Target, an actinomycete HTH MarR-type domain-containing protein: MVQAEDAPLGYLLYRVGAALRPEVAAMLRPLGLTLPEFVCLRMLSMSPGLSSAELSRNAGVTPQAMNAVLRKLEDTGAVARPASASSGRALPATLTGPGRALLKRAEGAVRIADGRILAKLSAPQQREFKRMLDKLGSD

Starting design, an 89-residue minibinder: SKSLLRDLVYAYMYLKDYAADGSPESKRKLIERYKILREKVKKSGINDKKIIRRLINQLRDALDRVPDDPEIRKAIKEIIKVLEEKLRR

Co-folded model of the target and the binder:
Amino acid sequence: MVQAEDAPLGYLLYRVGAALRPEVAAMLRPLGLTLPEFVCLRMLSMSPGLSSAELSRNAGVTPQAMNAVLRKLEDTGAVARPASASSGRALPATLTGPGRALLKRAEGAVRIADGRILAKLSAPQQREFKRMLDKLGSD
Amino acid sequence: SKSLLRDLVYAYMYLKDYAADGSPESKRKLIERYKILREKVKKSGINDKKIIRRLINQLRDALDRVPDDPEIRKAIKEIIKVLEEKLRR
């Protein structure tokens, strides 16, 4: 049995993630979204035109899997890749208006899932916890 | 039952390895891990519906991370199918 104070950081983060990811996925399902698809939409909203390699690293999937994610999001109208008239090559992916609306609903759903995991902490503790995670993930 | 949840942790580690490099070797190891898990689920006497649903939900999360590979998806779906049958009795 491993006490929290003695446990490696990676194990503690894994346990939280293992509890959180299924909750997020469940909340996204009524919107027709998977978690990697949500990550893709969120990243594109912050930085339009990111490559599948860049997107895949943040979503924890292969670049090939992220290409499949992008194809599905394009097929459903959430993402667009306008073709270049001069080369016929598709321009970088961007969110459509419907994609932005979907992302906003998905962020609400994710907030509910986050809240379920964070419920054992007070509001000040939740803010400090997020601040500490952000500090650890910087640089 | 708790053994099966631990085996899912190990499968998730192989999934992360596959996501990092996408190699045929990492894919083969991942599929083998799922085949082992499937056999353990089939032979188990698991009947705790709360634990069965947790297993299914974690496998669905894994399935969402491999939208492009039908072989890996088949391996995961076969486990889910066995678990769903155990929910029905």

The site comprised helical target residues, including Y11, Y14, R21, P22, P36 and A65, and loop residues T34, V61 and T62. In the binder's first helix, V9 lay against target Y14, Y12 against target Y14 and R21, Y18 against target T62, and A19 against target V61. In its third helix, D61 formed a salt bridge with target R21, while D64 and R65 met target T34 and V61, respectively. Binder loop residues P67 and D68 rested on target A65. All structures and changes in binding were computed by a model of the interface, not measured. Each variant was compared with the parent sequence, the best design up to that point.

R65Y gave a better predicted binder and became the parent sequence. The arginine in helix 3 had hydrogen-bonded to the backbone of target A59, but sat near the like charge of target R21. Tyrosine gave up that bond, kept the contact with target V61 and added target P36. Relief of repulsion probably helped, perhaps along with the ring's fit against these nonpolar residues.

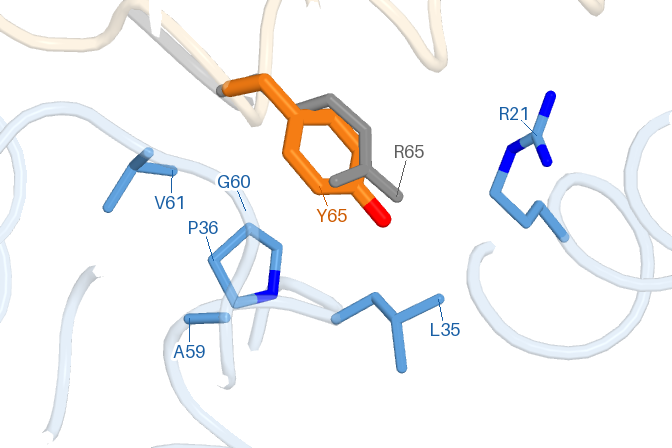
R65Y near target R21, P36, A59 and V61, with the old side chain gray, the new one orange and target residues blue. In every panel, a dashed line is a polar contact in that particular model; a bond that most other predictions lack is treated as absent in the text.

Y18I was much less likely to bind, by the model. The tyrosine in helix 1 had rested on target T62, and with isoleucine no reliable complex was predicted. A shorter, branched side chain may be unable to replace the ring against this target loop.

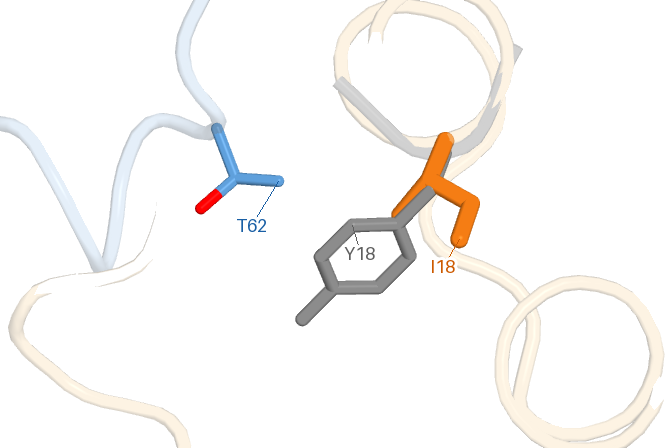
Y18I beside target T62.

L55M/Q58A/D68N was a far poorer predicted binder. Binder L55 had made no lasting target contact, Q58 had grazed target A18, and D68 had lain on target A65. The model could not place the variant with confidence, and no one edit could be blamed.

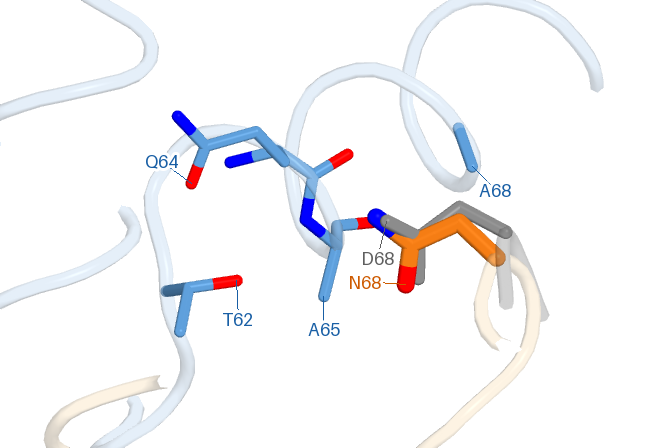
D68N with target T62, Q64, A65 and A68.

Y12Q/Y18E/D68S also made binding much less likely, by the model, and left the docking uncertain. Polar side chains replaced the rings that had covered target Y14, R21 and T62, while serine shortened the residue facing target A65. Lost aromatic packing was a plausible cause, though it was not isolated.

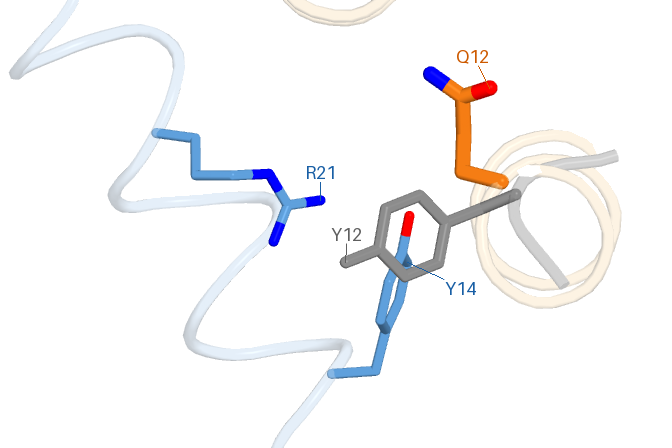
Y12Q with target Y14 and R21.

D64Y produced a poorer predicted binder. Where the aspartate in helix 3 had touched target T34, tyrosine also reached target A25 and P36, and binder R6 and V9 gained contact with target Y11. The broader interface did not explain the decline.

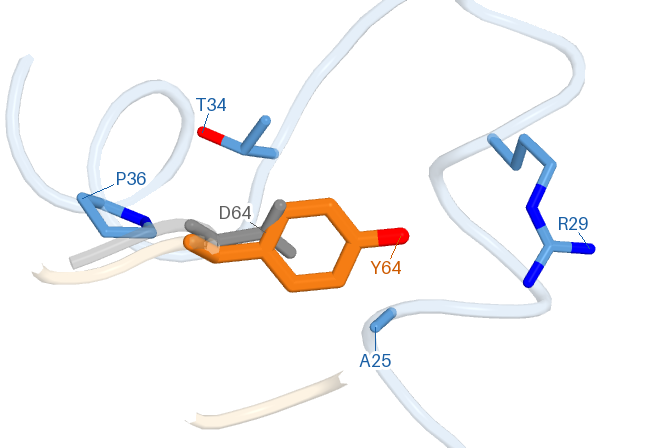
D64Y among target A25, R29, T34 and P36.

With D68Y, the modelled likelihood of binding fell sharply. The loop aspartate had sat against target A65, whereas the variant had no dependable bound arrangement. The ring may have been too bulky there, or the acidic group may have mattered.

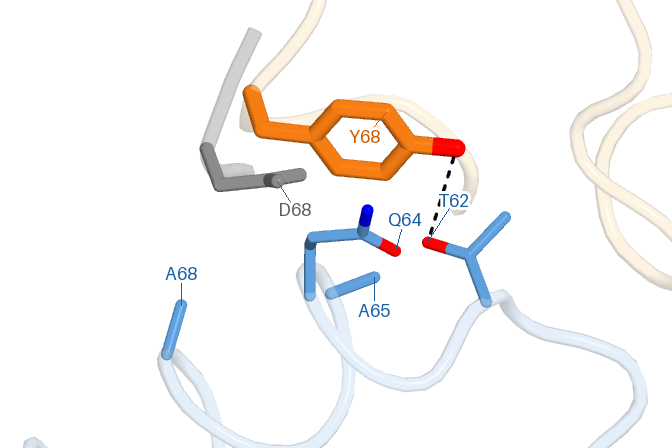
D68Y near target T62, Q64, A65 and A68.

L8M/A19L/D61H was a much poorer predicted binder, with no convincing complex. Binder L8 had lacked a stable target contact. The other edits enlarged the alanine against target V61 and removed the acid paired with target R21, so crowding or lost charge pairing could have contributed.

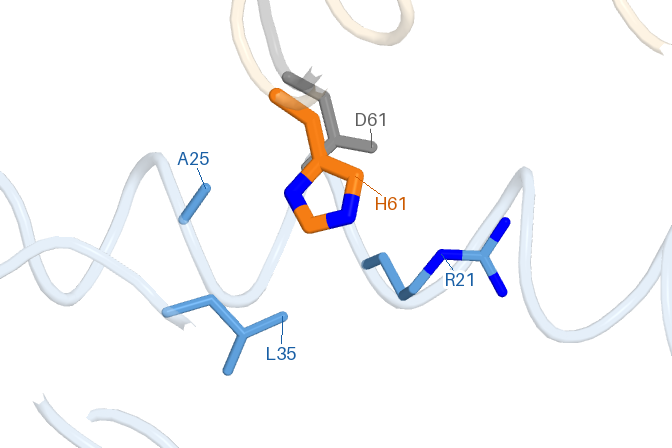
D61H with target R21, A25 and L35.

L8I/D61E/Y65F was about as likely to bind as the parent sequence, by the model, and was not retained. Binder position 8 still had no lasting target contact. Glutamate preserved the salt bridge to target R21 and reached target A25, while phenylalanine kept target P36 and V61 and added L35. The tyrosine hydroxyl appeared dispensable in this combination.

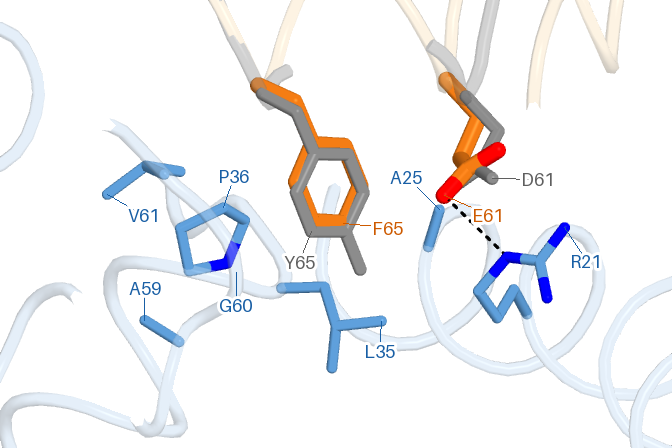
Y65F and D61E with target R21, A25, L35, P36 and V61.

For A19Y/N57L/D61Y, the model judged binding far less likely and gave no trustworthy placement. Large rings replaced the alanine on target V61 and the aspartate paired with target R21, and leucine replaced an asparagine that had skimmed target P22. The combined bulk may have been excessive.

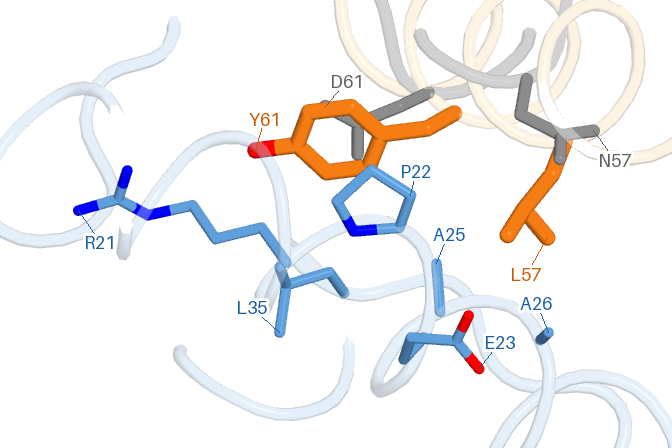
D61Y and N57L near target R21, P22, A25 and L35.

Y12R/Y18R/D64Q yielded a much poorer predicted binder whose position on the target was uncertain. It removed both interface tyrosines of helix 1 and neutralized the aspartate on target T34. Besides the loss of the rings, an arginine at binder position 12 might have repelled target R21.

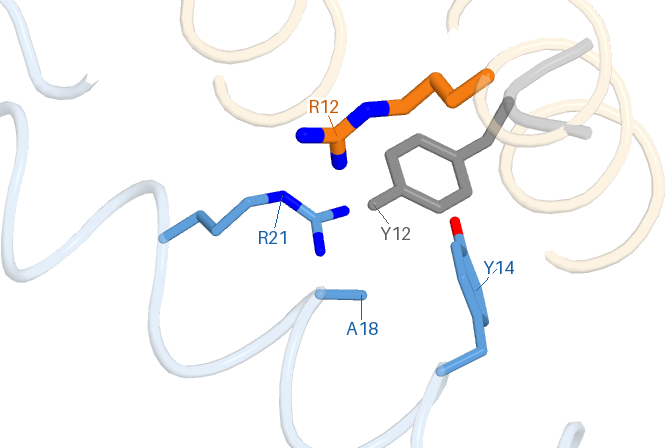
Y12R with target Y14, A18 and R21, the variant laid onto the earlier design's pose.

Y12N was less likely to bind, by the model. Tyrosine had spanned target Y14 and R21, but asparagine held no consistent contact. This single edit suggested that the ring supplied useful reach and surface against an aromatic neighbor and the long arginine side chain.

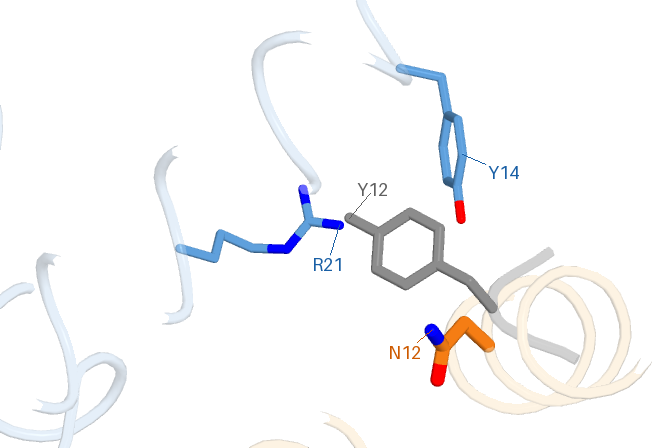
Y12N beside target Y14 and R21.

V9S/D61I/Y65D left predicted binding essentially unchanged, and the parent sequence stood. Serine still touched target Y14. Isoleucine exchanged the salt bridge with target R21 for packing on target P22 and A25, aspartate kept target V61 but lost P36, and binder P67 gained target A68. Neither the salt bridge nor the ring at position 65 was therefore indispensable, although gains and losses may have cancelled.

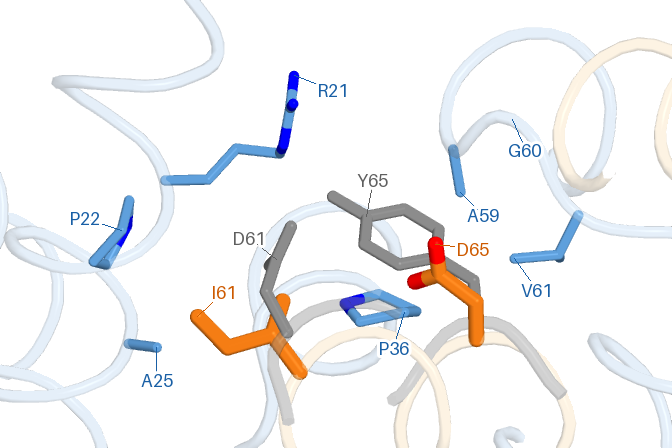
Y65D and D61I with target R21, P22, A25, P36 and V61.

L5E/V9Y/P67V was more likely to bind, by the model, and all three edits entered the parent sequence. Tyrosine at binder position 9 reached target Y11 as well as Y14, valine stayed on target A65 as proline had, and E5 made no persistent target contact. Binder N57 also settled against target P22. Covering both target tyrosines was a plausible benefit, but the edits were not tested separately.

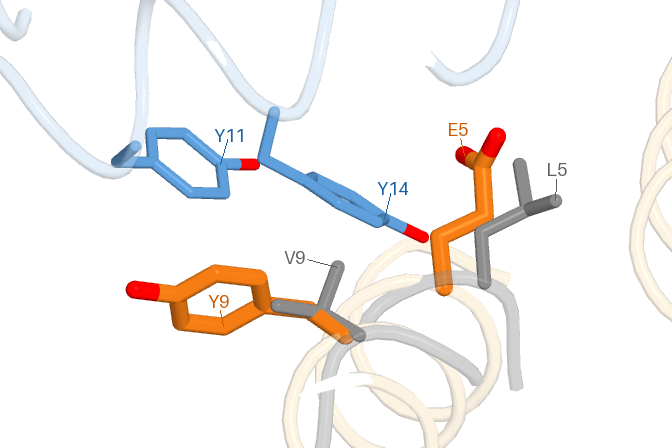
V9Y and L5E with target Y11 and Y14.

Y12L/Q58L/Y65T was far poorer as a predicted binder and could not be docked reliably. It removed the rings lying on target Y14 and R21 and on target P36 and V61. It also replaced binder Q58, which in this parent sequence hydrogen-bonded to target Y14 and touched A18, with a side chain unable to make that bond.

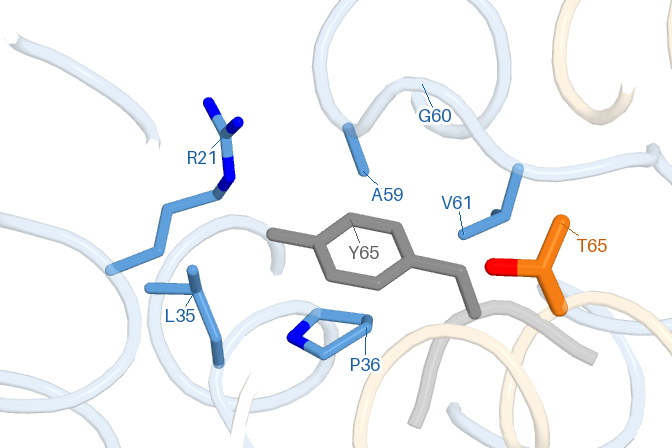
Y65T among target R21, L35, P36 and V61.

V67L made the design a poorer predicted binder. Valine had packed against target A65, whereas leucine only brushed target V69. A new hydrogen bond from binder D68 to target T62 did not compensate. The compact valine, like the original proline, probably fitted the small alanine better.

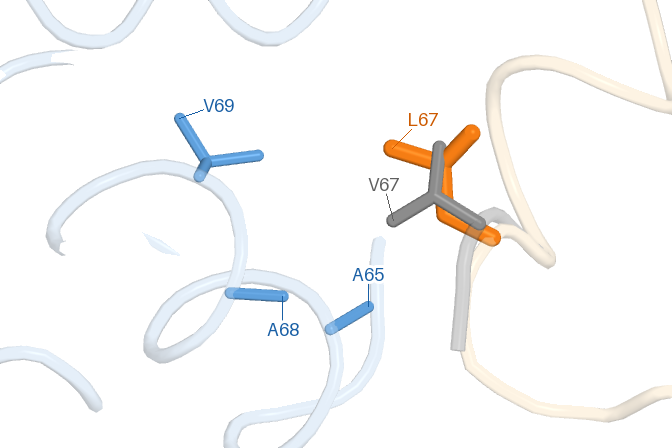
V67L with target A65, A68 and V69.

A19R/Q58E/D68N greatly lowered the modelled chance of binding. Arginine traded alanine's contact with target V61 for packing and a backbone hydrogen bond at target G60. Glutamate kept the hydrogen bond to target Y14 but packed there rather than on target A18. Asparagine only grazed target Q64 and A65, on which aspartate had rested, and A68. Looser packing around target V61 and A65 may have outweighed the new bond.

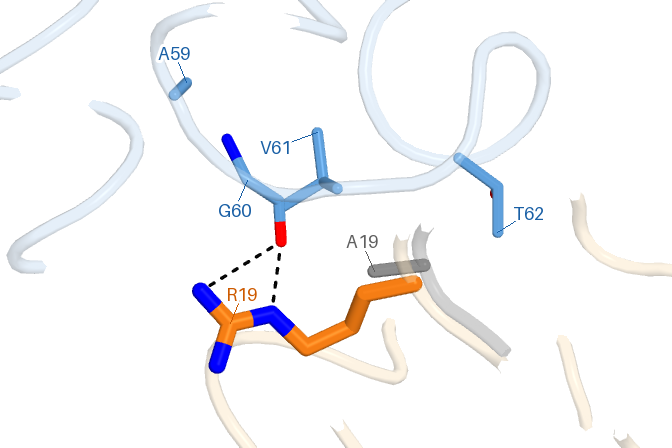
A19R beside target A59, G60, V61 and T62.

L8A/Y9H/Y65N was much less likely to bind, by the model, and no credible complex emerged. Binder L8 had lightly touched target Y14, Y9 had covered target Y11 and Y14, and Y65 had covered target P36 and V61. All three replacements were smaller, possibly removing too much nonpolar surface at once.

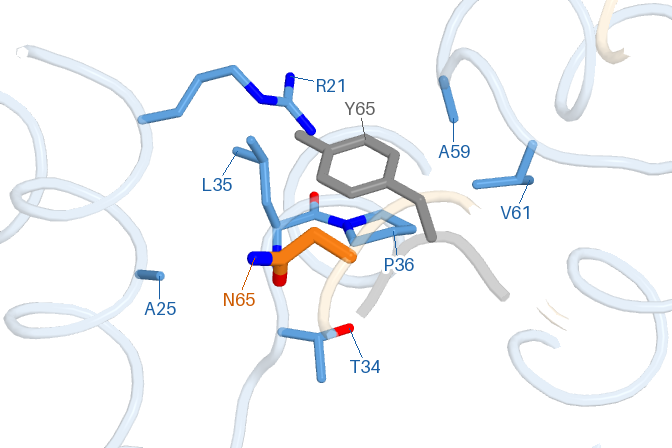
Y65N with target R21, L35, P36 and V61.

Y9M/K50E/N57A gave a better predicted binder and was adopted as the parent sequence. Methionine retained target Y11 and Y14, so an aromatic ring was not required for that contact. Alanine kept target P22, and binder position 50 still had no stable target contact. These similar contacts did not explain the gain; flexible methionine packing or the helix-favoring alanine might have contributed.

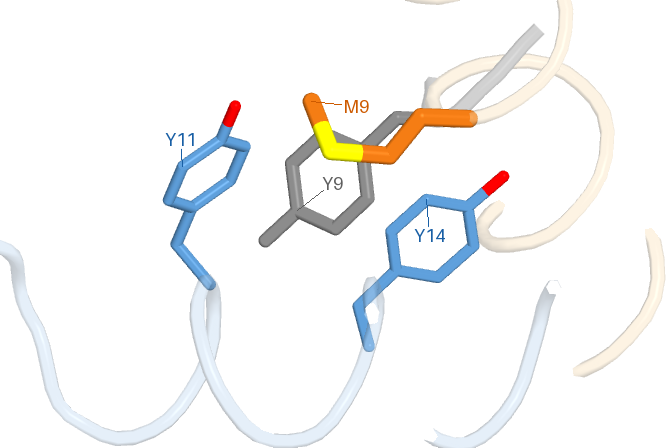
Y9M against target Y11 and Y14.

Y12L/Y18D/D61E was a far poorer predicted binder, without a well-defined placement. Binder Y12 had by then added a hydrogen bond to target R21 to its packing, and Y18 still lay on target T62. Because D61E had been tolerated in another combination, the loss of the tyrosines was the likelier cause.

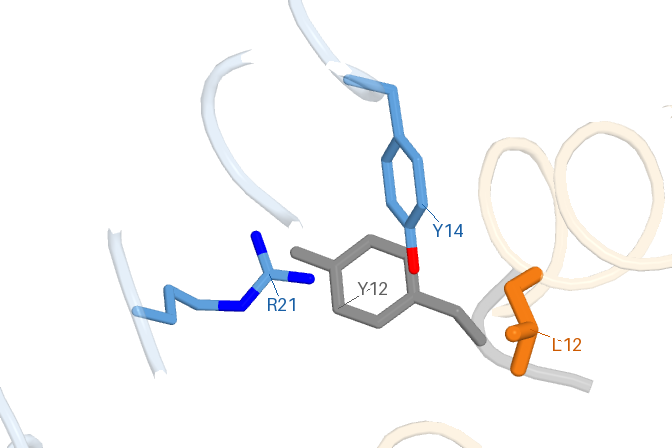
Y12L with target Y14 and R21.

The best design overall carried L5E/V9M/K50E/N57A/R65Y/P67V. It was a far better predicted binder than the starting design, and its interface was modelled with confidence.

Final sequence: SKSLERDLMYAYMYLKDYAADGSPESKRKLIERYKILREKVKKSGINDKEIIRRLIAQLRDALDYVVDDPEIRKAIKEIIKVLEEKLRR

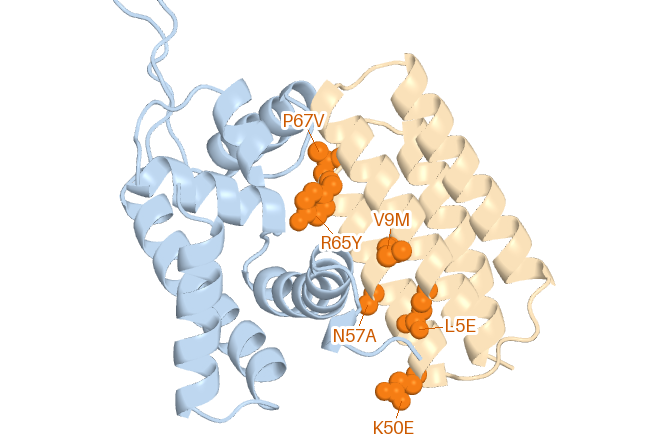
The final complex, with the target pale blue, the binder pale orange and side chains that differ from the start as orange spheres.

For this target, the predictions favored keeping binder Y12 across target Y14 and R21, and binder Y18 on target T62. They favored an aromatic side chain over arginine at binder position 65, against target P36 and V61, and a compact residue such as valine at position 67, against target A65. With support only from combined edits, they also favored methionine at position 9 to span target Y11 and Y14, alanine at 57 on target P22, and retention of alanine at 19 on target V61. An acid at binder position 61 paired with target R21, although isoleucine was tolerated in one combination. Aspartate was best left at binder position 64, by target T34 and P36, and at 68, by target Q64 and A65. The predictions disfavored removing either interface tyrosine of helix 1, placing positive charge near target R21, and adding bulk at binder positions 64, 67 or 68, even where it created new contacts.